The target is the FDX-ACB domain of the phenylalanine-tRNA ligase beta subunit from Rickettsia typhi: SDFQANFRDYSFIVNQDHRVGEIISYINNFNKNLVKSVMLFDIYSGDKLPEGKKSISIKIELQADDRTLSETDLNAFSQDLVESISQKFQGTLR

The starting design is a 71-residue minibinder: QDVIRIEFEFFGTEYIVEIPKPPNKDSIKTLINIIKELLSDANPENEEETKEDVKKLLKIIKKLKKKLKKQ

Predicted starting complex, target first:
């Protein structure tokens, strides 16, 4: 695609029992039309989180094949992703 | 913003890990911690390929710990 890519950062708080690889794989496959890559840049499990929780910080490269994504498109994607992570992993946006 | 991008496959999942460029002590520690978390995901019961993936990540950790000592 020659259309401009957009990047969005997310930090999700999940139970420590959830495997990082499963979450990354889920997000890579969440919306294959838009998600071009998922980049991991931090995992935190220290005192600033409730017991038994970790945060996973990612950057998602979003790009469509047929147009440049608008802010409305990006916000809708974020909303869908957050809801999906909540349902699948009981994760919350930090 | 300049980043170092590290790409690898582990246990069937493709990972892209980004840390700041140039890396400092904290970013190297972050990378080591990320790899340790991924290794804790590994629960191979029967796969030789999984053993090779674990060996690769352990070598990366060893190299990163050496860099940390030189800082």
């Amino acid at each position: 695609s020659d259309f401009q890519a957009n990047f969005r950062d997310y930090s999700f708080i999940v139970n420590q029992d959830h495997r990082v690889g499963e979450i990354i794989s889920y997000i890579n496959n969440f919306n294959k039309n838009l998600v071009k890559s998922v980049m991991l840049f931090d995992i935190y499990s220290g005192d600033k989180l409730p017991e038994g929780k970790k945060s996973i910080s990612i950057k998602i490269e979003l790009q469509a094949d047929d147009r440049t994504l608008s802010e409305t498109d990006l916000n809708a994607f974020s909303q869908d992703l957050v809801e999906s992570i909540s349902q699948k992993f009981q994760g919350t946006l930090r | 913003q300049d980043v170092i991008r590290i790409e690898f496959e582990f246990f069937g999942t493709e990972y892209i890990v980004e840390i700041p460029k140039p890396p400092n002590k904290d970013s190297i520690k972050t990378l080591i911690n990320i790899i340790k978390e991924l290794l804790s995901d590994a629960n191979p019961e029967n796969e030789e390929e999984t053993k090779e993936d674990v060996k690769k990540l352990l070598k990366i950790i060893k190299k990163l710990k050496k860099k940390l000592k030189k800082q």

The site combines an exposed target strand, running from S37 to I43, with a helical patch at V20, G21 and I24. Target R19, K54 and K59 add positive charge around it. The binder's second strand pairs with the target strand through backbone hydrogen bonds from I16 and E18 to target L40. Both binder residues also lie against target M39, and E18 forms a salt bridge with target K59. Binder T13 and Y15 cover target I24, with Y15 hydrogen bonding to the backbone of target G21.

The binder's first helix supplies the rest. Its I34 rests on target L40 through I43, T30 meets target D42, N33 and E37 meet target I43, and L38 meets target V20. Binder D41 hydrogen bonds to the backbone of target V20 and G21.

All structures and binding effects here are computed, and none has been tested at the bench. Each mutant is built on and compared with the reference, the best design so far, which is initially the starting design.

With V17I and L38Y, the modelled interaction gets much weaker. In the reference, V17 only grazes target L40, while L38 sits against target V20. The mutant has no reliable bound arrangement, so its contacts cannot be read. Tyrosine may be too large for the leucine's place, but the edits are not separated.

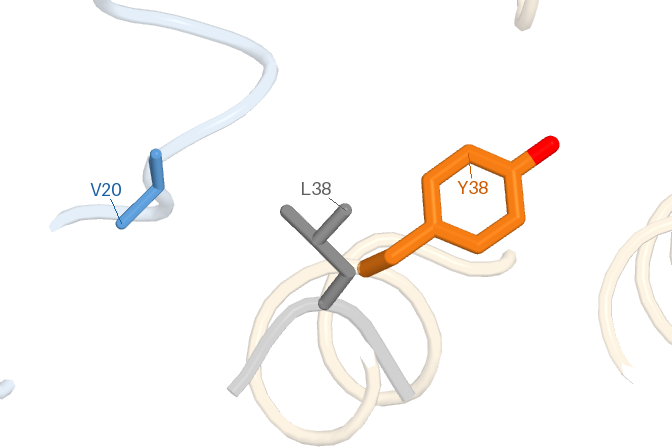
L38Y beside target V20, with the old side chain in gray, the new one in orange and the target in blue. Only one of the repeated predictions is pictured each time, with dashes for its possible hydrogen bonds; only those that persist from model to model count as bonds in the text.

I34Y with D41W also weakens the modelled interaction greatly, leaving the binder's placement uncertain. I34 normally lies along the target strand, and D41 hydrogen bonds to the backbone at target V20 and G21. Tryptophan cannot accept hydrogen bonds as a carboxylate does, and either new ring could crowd the interface.

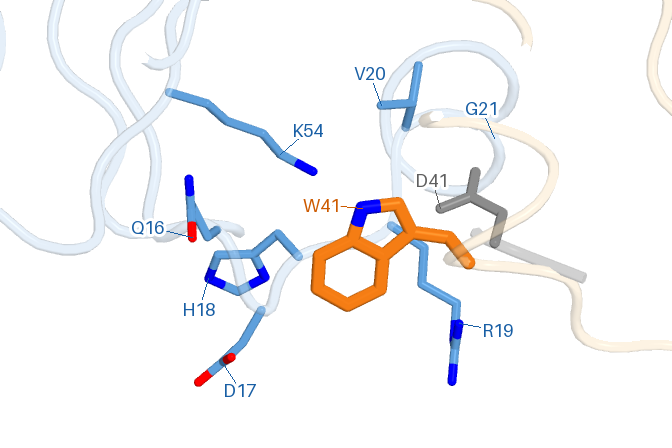
D41W near target R19, V20, G21 and K54, with the mutant laid onto the reference pose.

Combining E14N and I16Y gives a far weaker modelled interaction. Position 14 stays marginal, and Y16 keeps the isoleucine's contact with target M39 and backbone bond to target L40. The losses appear at binder E18, which gives up its own bond to target L40 and its salt bridge to target K59. Those losses alone may not explain so large a drop.

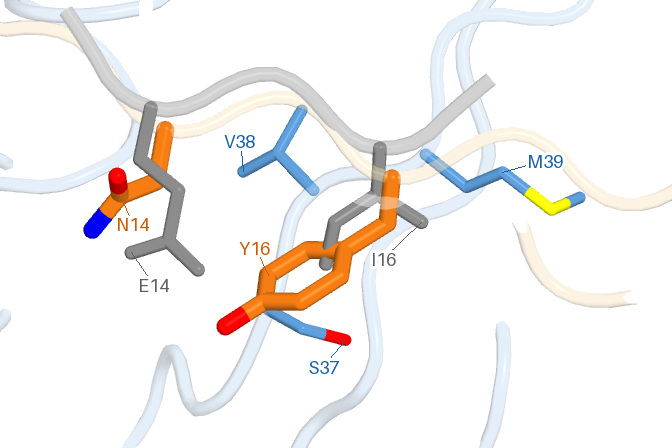
I16Y and E14N, shown with target S37, V38 and M39.

The modelled interaction is much weaker with E14M and I16P. P16 remains against target M39, but M14 has no consistent partner. Binder R5, V17 and E18 gain packing, while T13 leaves target I24, T30 leaves target D42 and Y15 loses its bond to target G21. Proline restricts the backbone and lacks an amide hydrogen, so it may distort the strand and shift the binder.

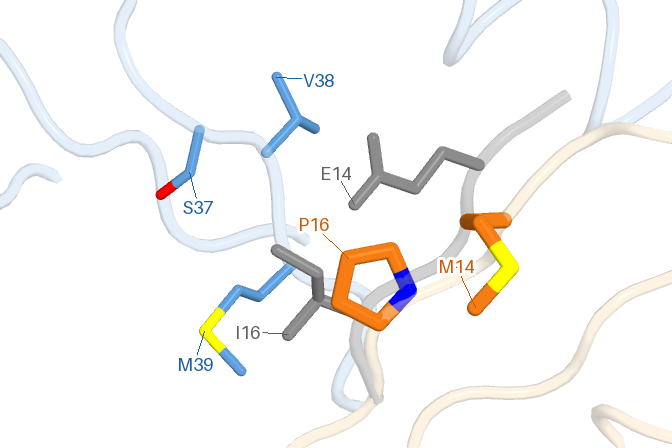
I16P and E14M, shown with target S37, V38 and M39.

Y15R and I16V together make the modelled interaction far weaker. No dependable complex emerges. The reference Y15 offers a flat ring to target G21 and I24 along with a hydrogen bond, and a flexible, charged arginine is plausibly a poor substitute. Valine also has less surface to offer target M39.

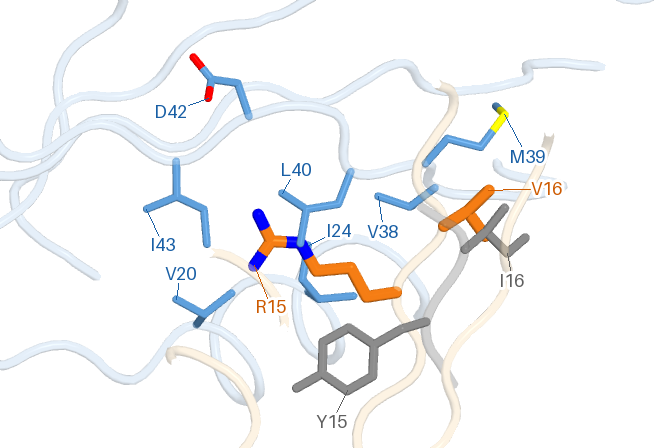
Y15R and I16V laid onto the reference pose, near target V20, I24, M39 and L40.

I34L with D41E leaves the modelled interaction about the same, and neither edit is kept. The longer E41 reaches target K54 for a salt bridge and bonds through its backbone to target R19, though it releases the target G21 backbone. L34 no longer touches target D42, and binder E18 loses its backbone bond and salt bridge. Gains and losses may cancel.

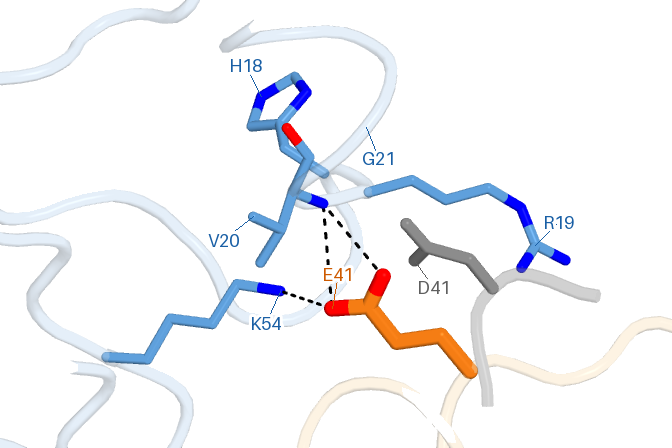
D41E among target H18, R19, V20, G21 and K54.

With I16F and V17M, the modelled interaction is again essentially unchanged, so the reference stands. F16 preserves the contacts with target M39 and L40, and M17 packs more fully against target L40 than valine does. An aromatic ring can therefore fit at position 16. Binder E18 loses its backbone bond and salt bridge here too, so that loss need not be decisive.

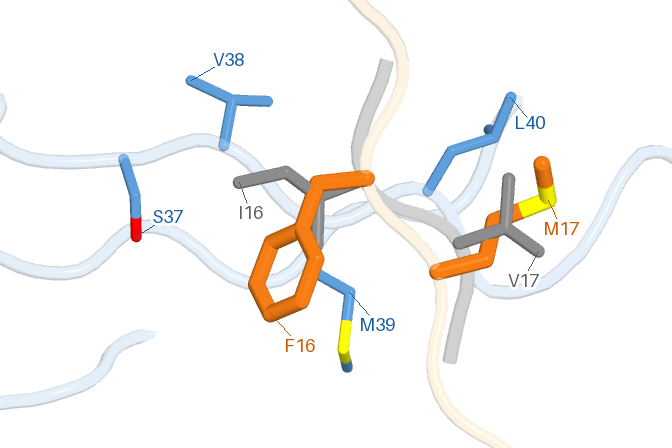
I16F and V17M along target S37, V38, M39 and L40.

R5M plus V17A weakens the modelled interaction. M5, on the binder's first strand, makes fuller contact with target M39 than arginine does, while A17, like valine, only brushes target L40. The contacts do not explain the decline, although alanine's smaller size and lower strand propensity could matter.

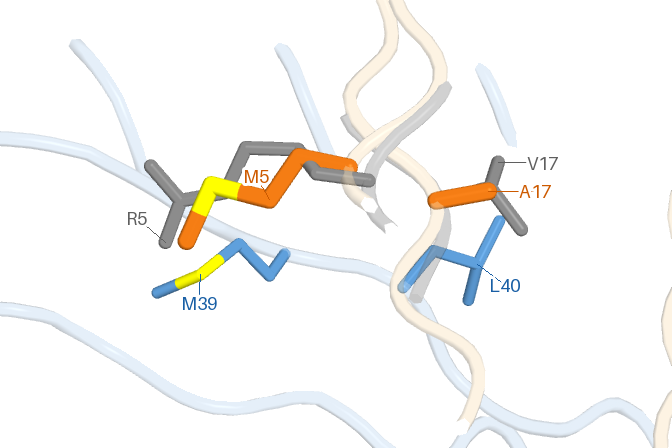
R5M and V17A beside target M39 and L40.

For I16Y with V17Y, the modelled interaction gets much weaker. Y16 spreads over target S37, V38 and M39, and Y17 meets target F41. Both backbone bonds to target L40 disappear, as does the salt bridge to target K59. The rings seem to find their packing at the expense of strand pairing.

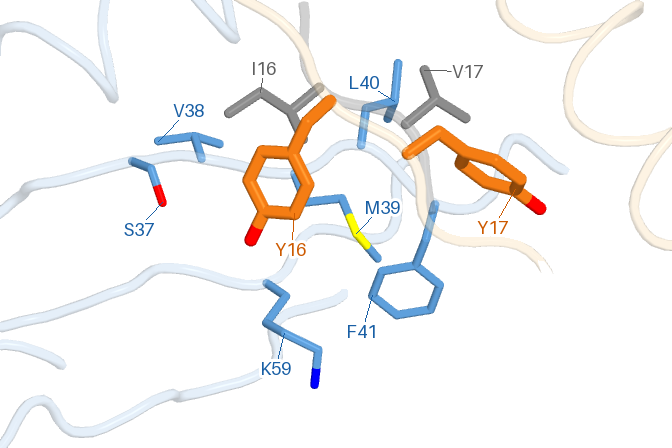
I16Y and V17Y, shown with target S37 through F41 and K59.

For E14Q with E37T, the modelled interaction gets stronger, and this mutant becomes the reference. The contacts offer little explanation: Q14 still skims target I24 and N28, T37 still rests on target I43, and binder Y15 loses contact with target I24. Each edit removes a negative charge near a hydrophobic target residue, which may ease burial, but neither can be credited alone.

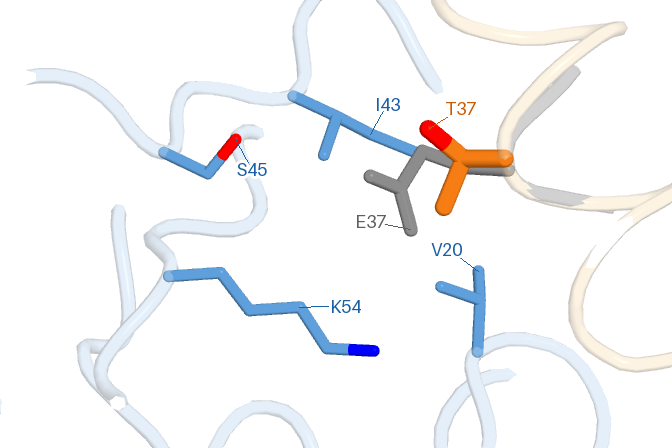
E37T with target V20, I43, S45 and K54.

Adding I16Y and D41V to this reference makes the modelled interaction far weaker. The binder can no longer be placed with confidence. Valine's side chain cannot replace the aspartate's hydrogen bond to the target V20 backbone, and I16Y has already featured in large declines, so either edit could be responsible.

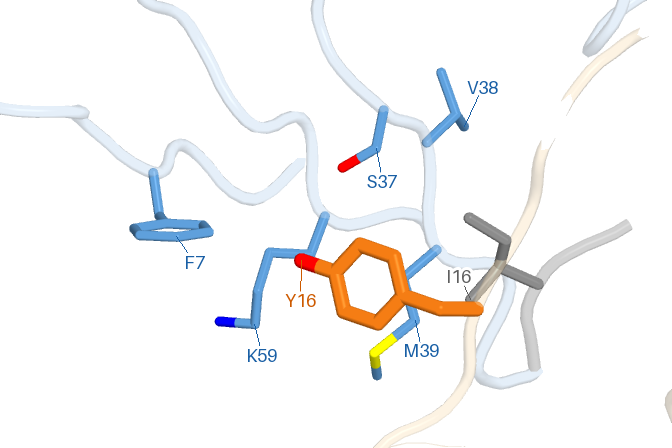
I16Y with target F7, S37, V38, M39 and K59.

R5W and D41E strengthen the modelled interaction, and both are carried into a new reference. W5 lies on target M39, as R5 does in the preceding reference. E41 keeps the bond to the target V20 backbone, adds one from its own backbone to target R19, and forms a salt bridge with target K54. Glutamate's extra reach is a plausible cause, though D41E gives no net gain alongside I34L and tryptophan may contribute.

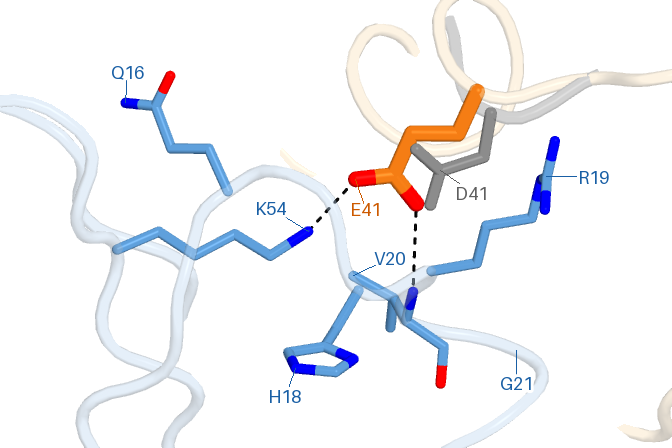
D41E surrounded by target Q16, H18, R19, V20, G21 and K54.

The modelled interaction weakens with W5R and T30S. The restored arginine still contacts target M39, and S30 swaps the threonine's packing against target D42 for a hydrogen bond. Both edits remove nonpolar surface, which the new bond may not repay in this combination.

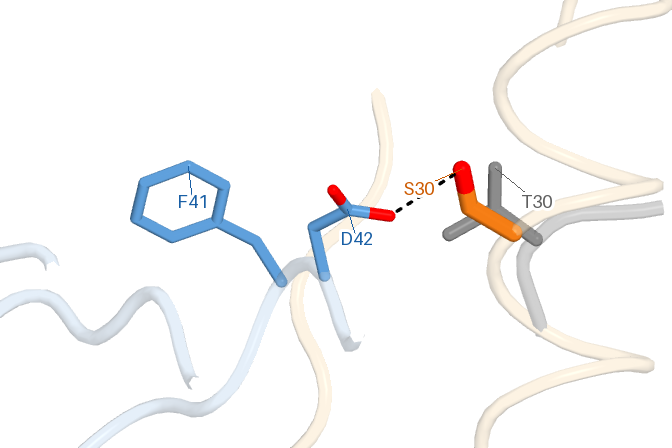
T30S next to target F41 and D42.

Pairing W5R with E18L makes no appreciable difference to the modelled interaction, and the pair is not adopted. R5 now hardly reaches target M39. L18 gives up the salt bridge but packs against target M39 and K59 and retains the backbone bond to target L40. Leucine may be replacing some of the hydrophobic cover that tryptophan provides.

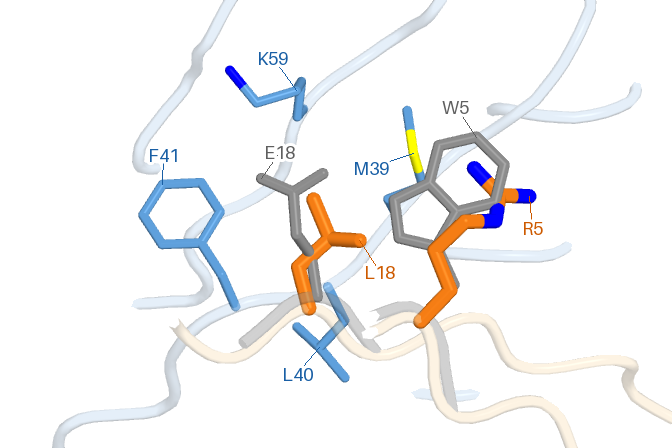
E18L and W5R with target M39, L40, F41 and K59.

T13M with T30S also leaves the modelled interaction level, and the reference is unchanged. M13 extends the contact with target I24 to target G21 and S25, while binder Y15 loses its bond to the target G21 backbone. S30 again hydrogen bonds to target D42. The broader packing may simply offset what is lost.

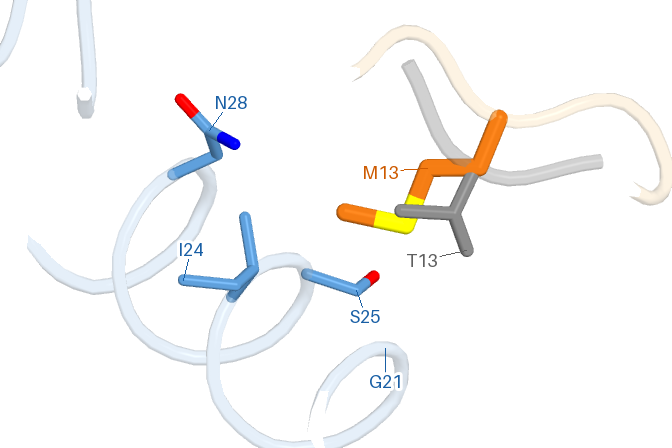
T13M beside target G21, I24, S25 and N28.

I16M and V17W make the modelled interaction much weaker. W17 packs against target L40 and hydrogen bonds to its backbone, but binder positions 16 and 18 lose their backbone bonds to that residue. Binder Y15 also moves off target G21 onto target I24. As with tyrosine, a large ring at position 17 accompanies broken strand pairing.

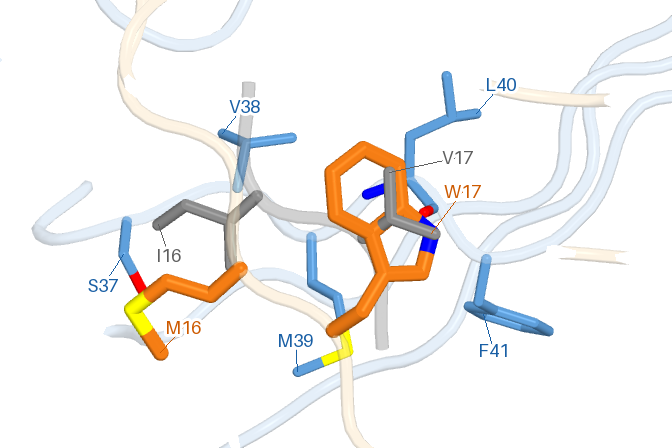
I16M and V17W along target S37 through F41.

Q14P with E18L yields a weaker modelled interaction. P14, like glutamine, scarcely contacts target I24, and L18 again trades the salt bridge for packing while keeping its backbone bond. Since E18L is tolerated alongside W5R, proline within the strand is the likelier cause, although the contacts show no clear disruption from it.

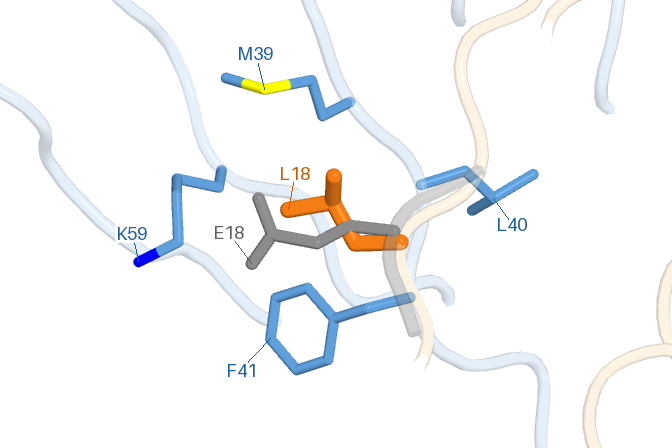
E18L beside target M39, L40, F41 and K59.

With Y15R and I16M, the modelled interaction gets far weaker. The reference holds Y15 on target G21 and I16 on target M39, whereas the mutant has no trustworthy placement. This repeats the earlier Y15R result and suggests that the tyrosine matters, but position 16 changes on both occasions.

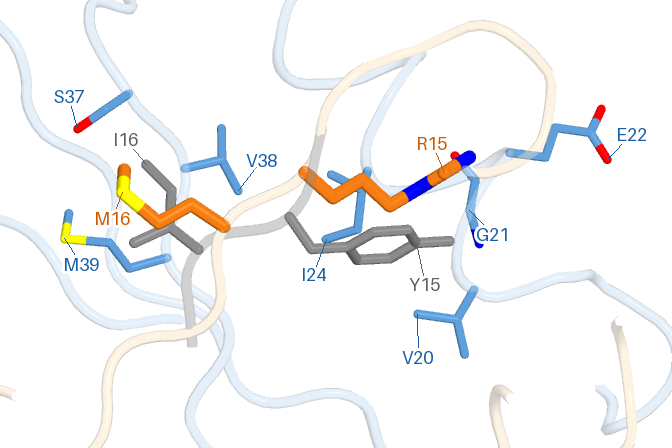
Y15R and I16M laid onto the reference pose, near target V20, G21, I24 and M39.

The best design overall carries R5W, E14Q, E37T and D41E. Its interface is confidently predicted, and its modelled interaction is stronger than that of the starting design.

Its sequence is: QDVIWIEFEFFGTQYIVEIPKPPNKDSIKTLINIIKTLLSEANPENEEETKEDVKKLLKIIKKLKKKLKKQ

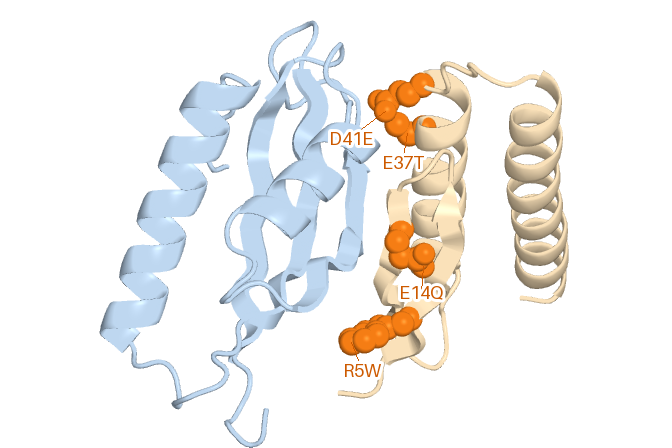
The final complex, with the target in pale blue, the binder in pale orange and the side chains from R5W, E14Q, E37T and D41E as orange spheres.

The predictions favor a binder that pairs a strand with the backbone of target L40 through positions 16 and 18, with moderately sized hydrophobic side chains at 16 and 17. Isoleucine and valine serve there, and phenylalanine with methionine does about as well. Binder W5 helps cover target M39, and Y15 supplies a ring and a hydrogen bond at target G21. Position 18 can offer glutamate to target K59, although leucine is comparable when paired with R5.

On the binder's helix, the predictions favor aliphatic residues at 34 and 38, against the target strand and target V20 respectively. They also favor a carboxylate at 41 that bonds to the target V20 backbone, with glutamate additionally reaching target K54. Neutral Q14 and T37 are preferred, as a pair, to the original glutamates.

The edits to avoid are proline in the pairing strand, arginine at 15, tyrosine at 16, large aromatics or alanine at 17, tyrosine at 34 or 38, and loss of the acid at 41. Valine or methionine at 16 and isoleucine at 17 also appear only in mutants with much weaker predicted binding. Every mutant changes two positions, so each of these single-residue preferences remains an inference.